Designing a minibinder against FliW

The binder covered a broad surface of FliW, a flagellar assembly protein from Intestinimonas. Exposed aromatic and aliphatic side chains from the target's strands and loops formed the middle of this surface, and charged residues lay around its edges. The binder, 86 residues long, met it with three helices, a strand and several loops.

The target sequence, which may be one domain of the protein: MKLRTKYFGEIEYESSEHIRFPAGLFGFEEETDFLLLPFEGGENRMLCLQSMKTPCLAYTLLDPFYLCPQYTPVLQKSELRMFEVDSVEALCFYVLCAVKEPVSSSTVNLKCPIVINPTTSVARQIIMETDSYTMRQSLDTIHLDEGESKC

The starting binder: RSFEERLVEKFGDEYDVTVDVDEDDDTRTVTIEDDDGNEVSLTFDEDGWLIEVREQNFNEDDPELQNLSQMSLSAELVAELPELLQ

Backbone model:
């Protein structure tokens, strides 16, 4: 299958790269199908979330546990049921990154993670009800607070 | 329908949406503002590609505007992230 993408031109993709979003993303509820694609040099820490419908719509995803080892996502029981899992340990988490100039001033949305059930390839964006995380956490300040361990 | 047109339709019911056309640059800028004064502007080139996102006055959390503000990605800037994350 071939698809026009924001960063990689026209590509062929595998069905394993296809992630379904039954409710879309906030503001994009009709965008129900994305590809999860690697960036060169990003390993498992940095991925592209590419809309299958809208070529210019793509996000940079970062691994929140790499950024903040103490990141503690909490889902409600109704959310766990939506994913058909017993606990958050069965799910994968990524956060949207607003890439800025300079890149150290980029921000991540720790409060509204992209949550993926890797068994079903179904994902949803979730707003965590805790006040522990912000939607606009700067990358350059996340490591400066290591002594306090707030992230 | 283009991505720009879908954005105007999607946000036009609950947000203040304006479109500005720059004929000298052949660009179109969609500006979306909520009731709290949070504002995101998205600029499209003549082929309909999103080439710039600007944000202003994010005083209150708005998940939809936050997602809009996070779409603009320079390939050059994205390529710099892996070195920062080492």
């Amino acid at each position: 299958m071939k698809l026009r993408t924001k960063y990689f031109g026209e590509i062929e993709y595998e069905s394993s790269e296809h992630i379904r979003f039954p409710a879309g993303l906030f503001g994009f509820e009709e965008e129900t199908d994305f590809l999860l694609l690697p960036f060169e040099g990003g390993e498992n820490r940095m991925l592209c979330l590419q809309s299958m419908k809208t070529p210019c719509l793509a996000y940079t995803l970062l691994d929140p546990f790499y950024l903040c080892p103490q990141y503690t996502p909490v889902l409600q029981k109704s959310e766990l049921r939506m994913f058909e899992v017993d606990s958050v340990e069965a799910l994968c988490f990524y956060v949207l990154c607003a890439v800025k100039e300079p890149v150290s001033s980029s921000t991540v949305n720790l409060k509204c993670p992209i949550v993926i059930n890797p068994t079903t390839s179904v994902a949803r964006q979730i707003i965590m009800e805790t006040d522990s995380y912000t939607m606009r956490q700067s990358l350059d300040t996340i490591h400066l607070d290591e002594g306090e361990s707030k992230c | 329908r283009s991505f720009e047109e879908r954005l105007v339709e999607k946000f036009g019911d609950e947000y203040d949406v304006t479109v500005d056309v720059d004929e000298d640059d052949d660009t179109r800028t969609v500006t979306i503002e909520d009731d709290d004064g949070n504002e995101v502007s998205l600029t499209f080139d003549e082929d309909g590609w999103l080439i710039e996102v600007r944000e202003q006055n994010f005083n209150e959390d708005d998940p939809e505007l936050q997602n809009l503000s996070q779409m603009s990605l320079s390939a050059e800037l994205v390529a710099e992230l892996p070195e920062l994350l080492q």

All structures and effects described here were computed, and none was measured in an experiment. A script chose the edits, and each mutant was built on and compared with the working design, the best one found up to that point.

The first mutant combined Asp61Gln in a loop with Asn67Ser and Gln70Val in the second helix, and was predicted to impair binding. The binder's Asn67 had hydrogen bonded to FliW's Phe26 backbone, Tyr59 and Gln125, and the shorter serine kept only the Phe26 bond. Valine stayed against target Tyr59, Leu96 and Ala98 but could not reproduce glutamine's bond to the Leu96 backbone, while Gln61 drew back from target Met135. The loss of polar anchors may explain the result.

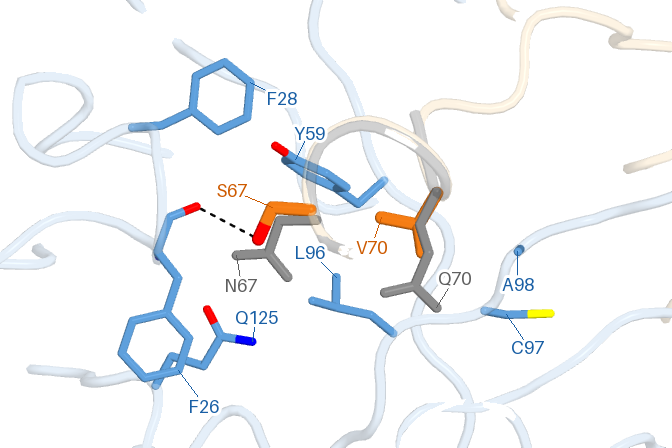
Gln70Val and Asn67Ser near target Phe26, Tyr59, Leu96 and Gln125, with old side chains in gray, new ones in orange and target residues in blue. Only one of the repeated predictions is pictured each time, with dashes for its possible hydrogen bonds; the text goes by what most predictions agree on, which may be fewer bonds.

Trp49Phe, Pro63Asp and Glu64Phe together were predicted to impair binding severely. The loop tryptophan had lain across FliW's Arg4, Lys6, Pro55 and Cys56, a patch the smaller phenylalanine only grazed. In the second helix, Asp63 lost proline's contact with target Met135 and put a charge beside hydrophobic Phe26 and Ile127. Phe64 moved from target Phe26 toward Phe28.

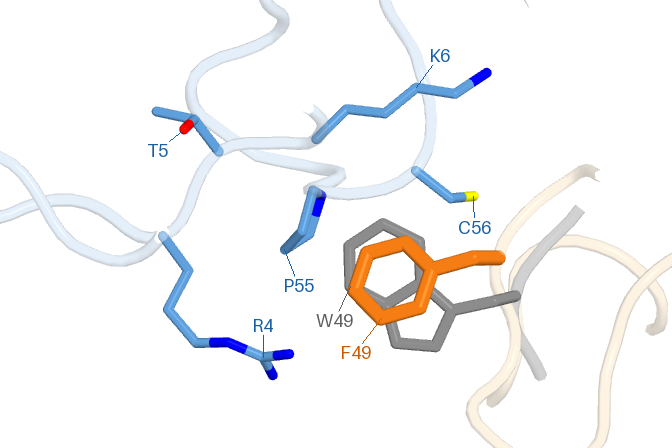
Trp49Phe with target Arg4, Lys6, Pro55 and Cys56.

With Phe3Trp, Gln70His and Gln86Phe, the prediction was impaired binding. In the first helix, tryptophan met the same FliW residues as phenylalanine: Phe28, Thr54, Cys56 and Leu57. Histidine gave up the bond to the target's Leu96 backbone, while the terminal Phe86 found new contacts, including target Met46 and Tyr66. Covering more surface was evidently not enough.

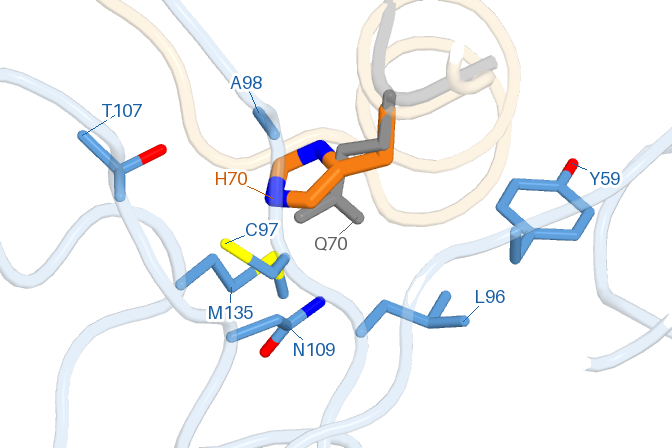
Gln70His with target Tyr59, Leu96, Cys97 and Ala98.

Glu55Gln, Glu64Asp and Ser72Leu left predicted binding essentially unchanged. Removing the charge from strand position 55 cost the salt bridges to FliW's Lys100 and Arg136. Meanwhile Leu72, in the loop after the second helix, settled against target Tyr7, Ala58 and Tyr59, and Asp64 bonded to the Gly27 backbone. Gains and losses may have cancelled, and the starting binder remained the working design.

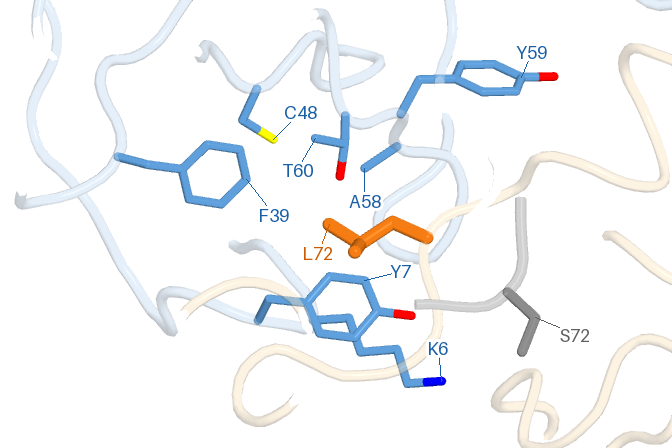
Ser72Leu with target Tyr7, Ala58 and Tyr59.

A mutant carrying Asp61Ser, Met71Phe and Leu77Asn was predicted to impair binding. At loop position 71, phenylalanine touched FliW's Phe28, Leu57 and Tyr59, just as methionine had. The clearer losses lay elsewhere: the small, polar Asn77 in the third helix gave up leucine's close fit with target Glu101 and Val103, and Ser61 only brushed Met135.

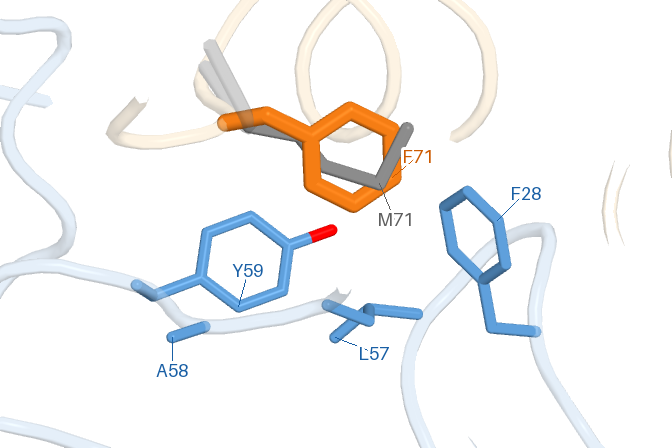
Met71Phe with target Phe28, Leu57 and Tyr59.

Next came Phe3Lys, Glu55Tyr and Ala75Gly, with a large predicted impairment of binding. Lysine found no lasting partner on the mostly nonpolar patch that phenylalanine had covered, and the binder's neighboring Leu7 also left FliW's Phe28. Tyr55 traded its salt bridges for a hydrogen bond and packing with target Lys100. Glycine loosened the contact with target Tyr7 and, being flexible, may have weakened the third helix.

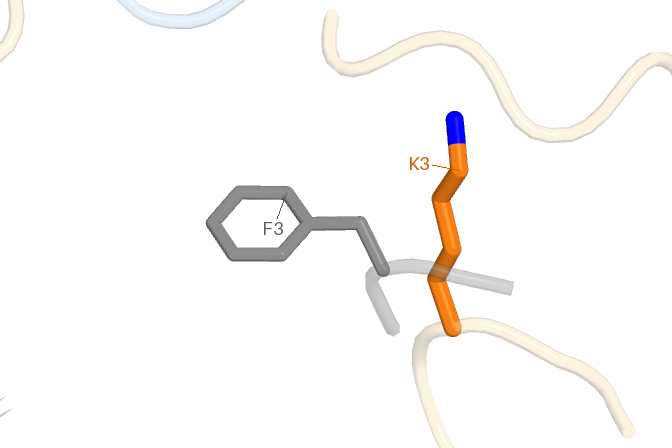
Phe3Lys, with the old binder laid onto the new pose.

Arg6Lys, Lys10Ser and Leu73Met were predicted to impair binding. The first helix had formed salt bridges from Arg6 to FliW's Glu31 and from Lys10 to Glu29, and both disappeared, although the new lysine still bonded to target Thr54. In the loop, Met73 kept the backbone bond to target Tyr7. This acidic edge seemed to reward positive charges with enough reach.

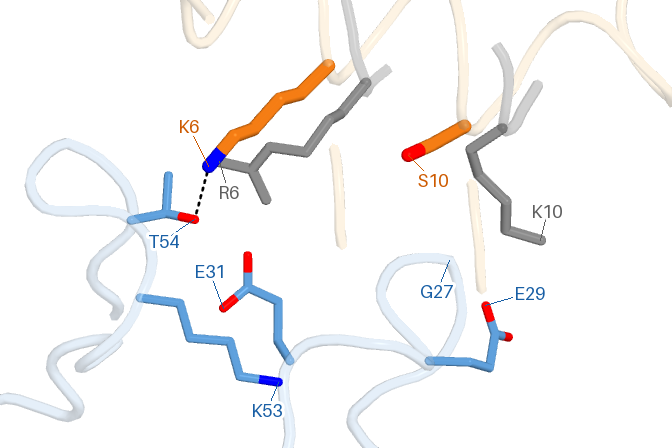
Arg6Lys and Lys10Ser with target Gly27, Glu29, Glu31 and Thr54.

The combination of Glu55Gln, Asn67Trp and Ser72Asp was predicted to impair binding greatly. Tryptophan spread over FliW's Leu25, Phe26, Tyr59 and Leu96 but made none of asparagine's hydrogen bonds. Asp72 gained bonds to target Tyr7 and Thr60, possibly at the price of burying a charge. Since Glu55Gln had already appeared in a neutral mutant, the other edits were the likelier causes.

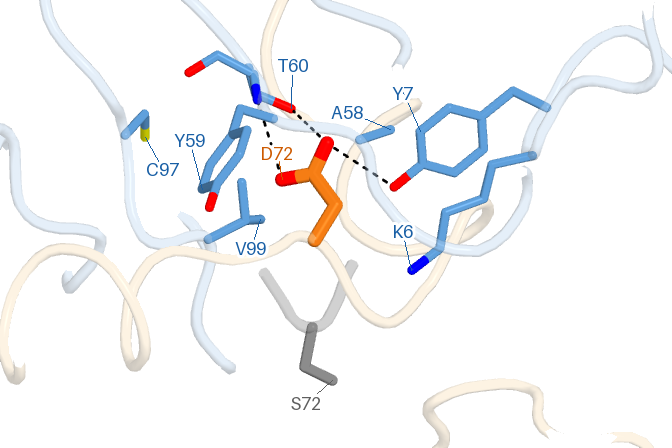
Ser72Asp with target Lys6, Tyr7, Ala58, Tyr59 and Thr60.

Leu50Ile, Glu60Asp and Val78Ile were predicted to improve binding, and all three entered the working design. In the loops, Ile50 closed onto FliW's Cys56, and Asp60 bonded to Thr134 and lay against Met135, where glutamate had held no stable contact. In the third helix, the larger Ile78 reached target Tyr7 in place of Met46 while keeping Phe39 and Val99. Each conservative edit made a new contact, so none could take sole credit. The gain came even though the binder's Gln70 lost its bond to the target's Leu96 backbone.

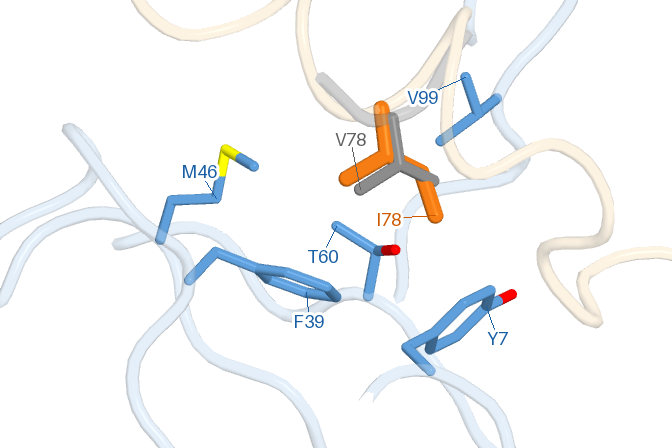
Val78Ile with target Tyr7, Phe39, Met46 and Val99.

On this new background, Glu64Trp, Met71Val and Leu77Tyr were predicted to impair binding. Trp64 replaced a like-charge approach to FliW's Glu29 with a hydrogen bond, Val71 still touched target Leu57 and Tyr59, and Tyr77 still touched Glu101 and Val103. The contacts did not explain the decline.

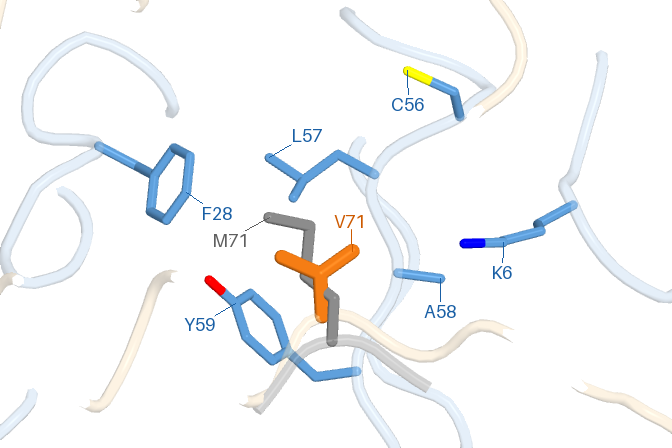
Met71Val with target Leu57, Ala58 and Tyr59.

For Gly48Met, Glu55Asp and Leu68Tyr, predicted binding was badly impaired, and the binder could not be placed reliably on the target. The new contacts were therefore unknown. Gly48 had sat in a loop near FliW's Cys56, Glu55 had reached Lys100 and Arg136, and Leu68 in the second helix had rested on Phe28. Crowding at 48 or 68 and shorter reach at 55 were all possible causes.

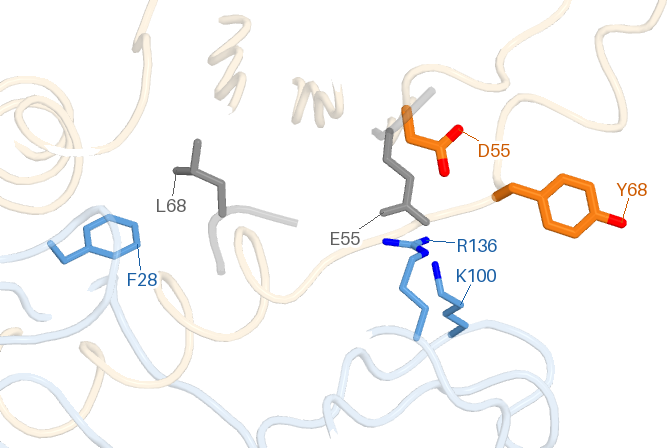
Leu68Tyr and Glu55Asp laid onto the earlier design's pose, with target Phe28, Lys100 and Arg136.

Phe11Leu, Ile50Val and Ser72Gly were also predicted to impair binding severely, leaving the binder's position uncertain. Each edit shrank a contacting side chain. Phe11 in the first helix had covered FliW's Gly27, Ile50 had met Cys56, and Ser72 had by now formed hydrogen bonds with Lys6, Tyr7, Thr60 and Cys97. Glycine would remove the serine hydroxyl and might loosen that loop.

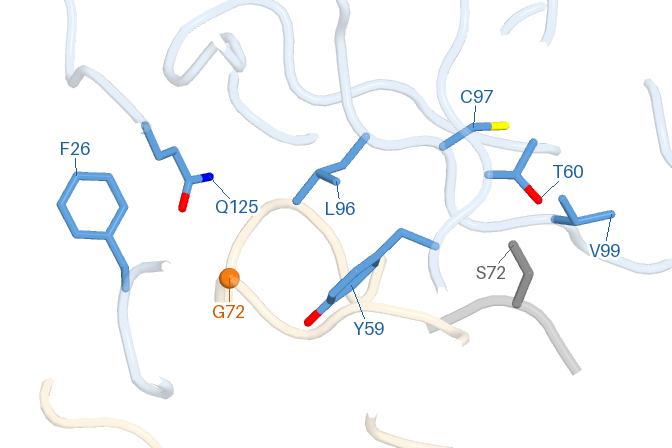
Ser72Gly laid onto the earlier design's pose, with target Tyr59, Thr60 and Cys97.

A mutant with Phe58Leu, Met71Ile and Ala75Gln was predicted to improve binding and became the working design. The partners stayed the same: FliW's Arg136 for loop residue 58, Leu57 and Tyr59 for 71, and Tyr7 for 75. Nearby, the binder's Asp60 gained a bond to the target's Met135 backbone, and Gln70 recovered its bond to Leu96. The benefit may have come from a subtly better seating of the whole region.

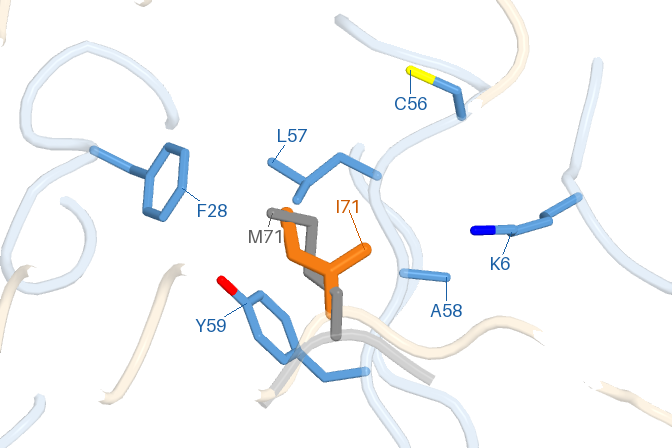
Met71Ile with target Leu57, Ala58 and Tyr59.

Leu7Phe, Glu64Tyr and Glu80Gly brought a large predicted impairment of binding. Phe7 kept the first helix's contact with FliW's Phe28, and Tyr64 stayed on Phe26 and Gly27. Gly80 largely lost target Val103 and may have destabilized the third helix. Relieving the like-charge approaches to target Glu29 and Glu101 did not compensate, and the contacts hardly accounted for the size of the drop.

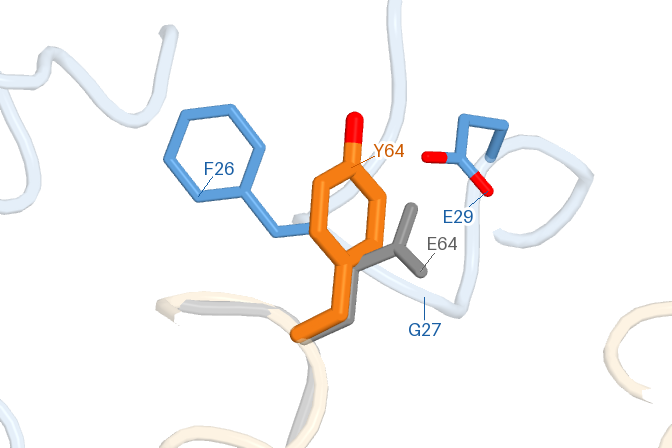
Glu64Tyr with target Phe26, Gly27 and Glu29.

The reversion Leu58Phe, joined by Ser72Asn and Leu73Met, was predicted to impair binding. Phe58 still met FliW's Arg136, but the binder's Asp60 lost its bond to the Met135 backbone. Asn72 shifted toward target Cys97 and Val99, giving up serine's backbone pairing with Ala58, and Met73 lost the backbone bond to Tyr7. The loop appeared to have slipped from its earlier fit.

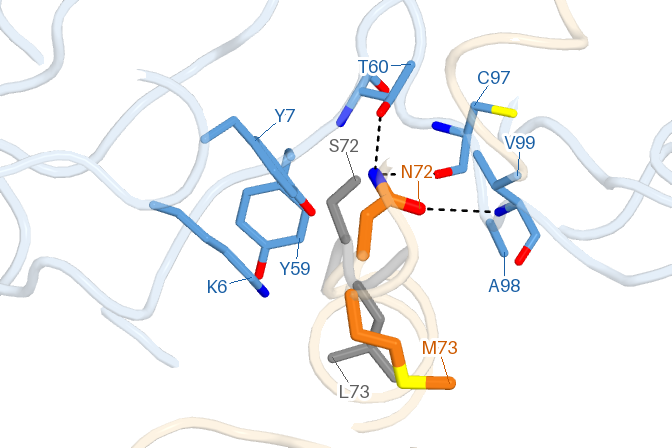
Ser72Asn and Leu73Met with target Lys6, Tyr7, Thr60, Cys97 and Val99.

Predicted binding was impaired by Phe3Trp, Asn67Leu and Gln70Tyr. Trp3 again added no new partners. Tyr70 exchanged the bond to FliW's Leu96 backbone for bonds to Thr107, Val108, Asn109 and Met135. Leu67 fitted among target Leu25, Phe26, Phe28 and Tyr59 but lost all of asparagine's hydrogen bonds, perhaps leaving polar target groups unsatisfied.

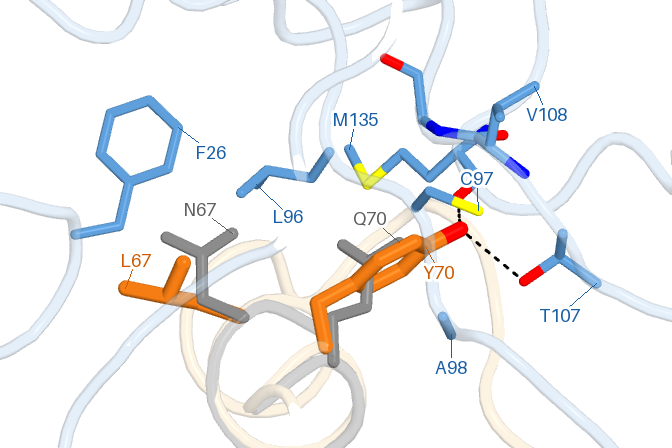
Gln70Tyr and Asn67Leu with target Phe26, Leu96, Thr107, Val108 and Asn109.

Asp62His, Leu77Gln and Glu80Gly were likewise predicted to impair binding. Loop position 62 had only skimmed FliW's Met135, and histidine made no lasting contact. Gln77 turned from target Glu101 and Val103 to bond with the Val99 backbone, while Gly80 also withdrew from Val103. Reduced cover of that exposed valine was a plausible cause.

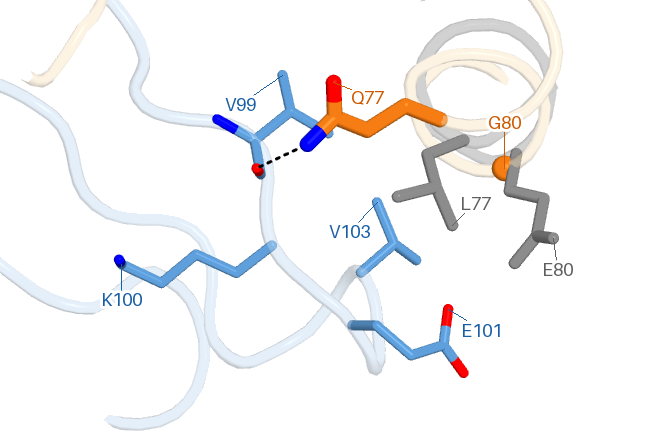
Leu77Gln and Glu80Gly with target Val99, Glu101 and Val103.

Lys10Leu, Asn67Asp and Leu81His were predicted to impair binding sharply. Leu10 could not keep the salt bridge to FliW's Glu29. Asp67 retained bonds to target Phe26 and Gln125 but lost the one to Tyr59, and brought a charge into largely nonpolar surroundings. In the third helix, His81 left target Met46 and Val99 for Glu101 and Val103, giving up a hydrophobic seat.

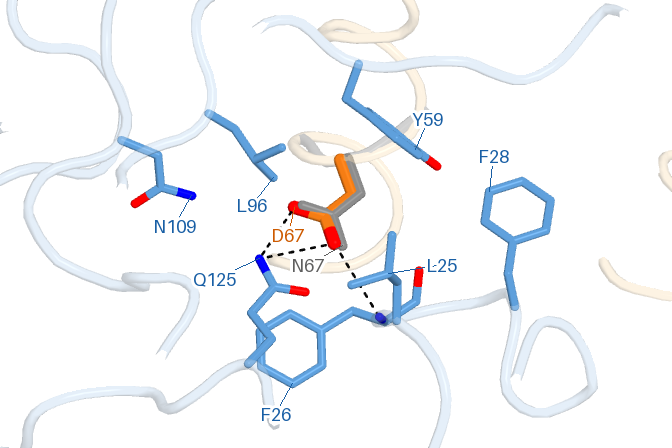
Asn67Asp with target Phe26, Phe28, Tyr59 and Gln125.

The best design overall carried Leu50Ile, Phe58Leu, Glu60Asp, Met71Ile, Ala75Gln and Val78Ile. It was predicted to bind better than the starting binder, with a confidently modelled interface.

Its sequence: RSFEERLVEKFGDEYDVTVDVDEDDDTRTVTIEDDDGNEVSLTFDEDGWIIEVREQNLNDDDPELQNLSQISLSQELIAELPELLQ

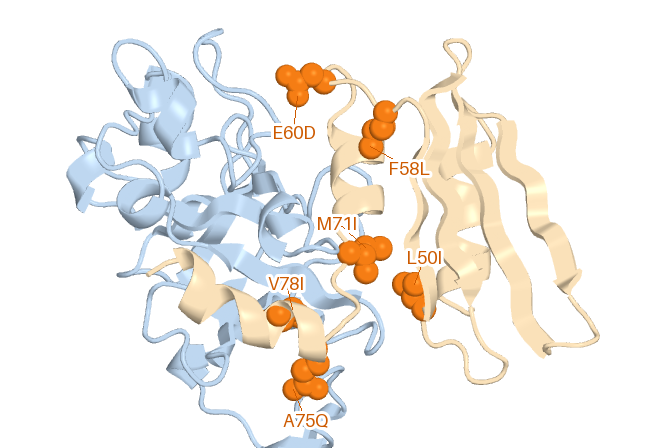
The final complex, with the target in pale blue, the binder in pale orange and the side chains that differ from the start as orange spheres.

Because edits always came in groups, the preferences at single positions were inferences. The predictions favored closely fitting hydrophobic side chains over much of the interface: binder Phe3, Leu7 and Leu68 around FliW's Phe28, Trp49 and Ile50 at Cys56, and Ile71 against Leu57 and Tyr59. Along the third helix, they favored aliphatic residues at 77, 78 and 81, covering target Phe39, Met46, Val99 and Val103.

Among that packing, the predictions favored neutral hydrogen-bonding groups: binder Asn67 for the target's Phe26 backbone, Tyr59 and Gln125, Gln70 beside Leu96, and Ser72 by Tyr7 and Thr60, although leucine at 72 was tolerated in one mutant. At the edges they favored Arg6 and Lys10 opposite FliW's Glu31 and Glu29, Asp60 at Thr134 and Met135, and, less firmly, Glu55 opposite Lys100 and Arg136.

Predicted binding fell in every mutant that replaced Asn67 or Gln70, introduced a glycine, or added an aromatic ring at positions such as 64, 68 or 71. Charged or polar residues in the hydrophobic seats at 3, 77 and 81 were also disfavored. Overall, the predictions favored modest adjustments of side-chain shape that kept the central polar anchors in place.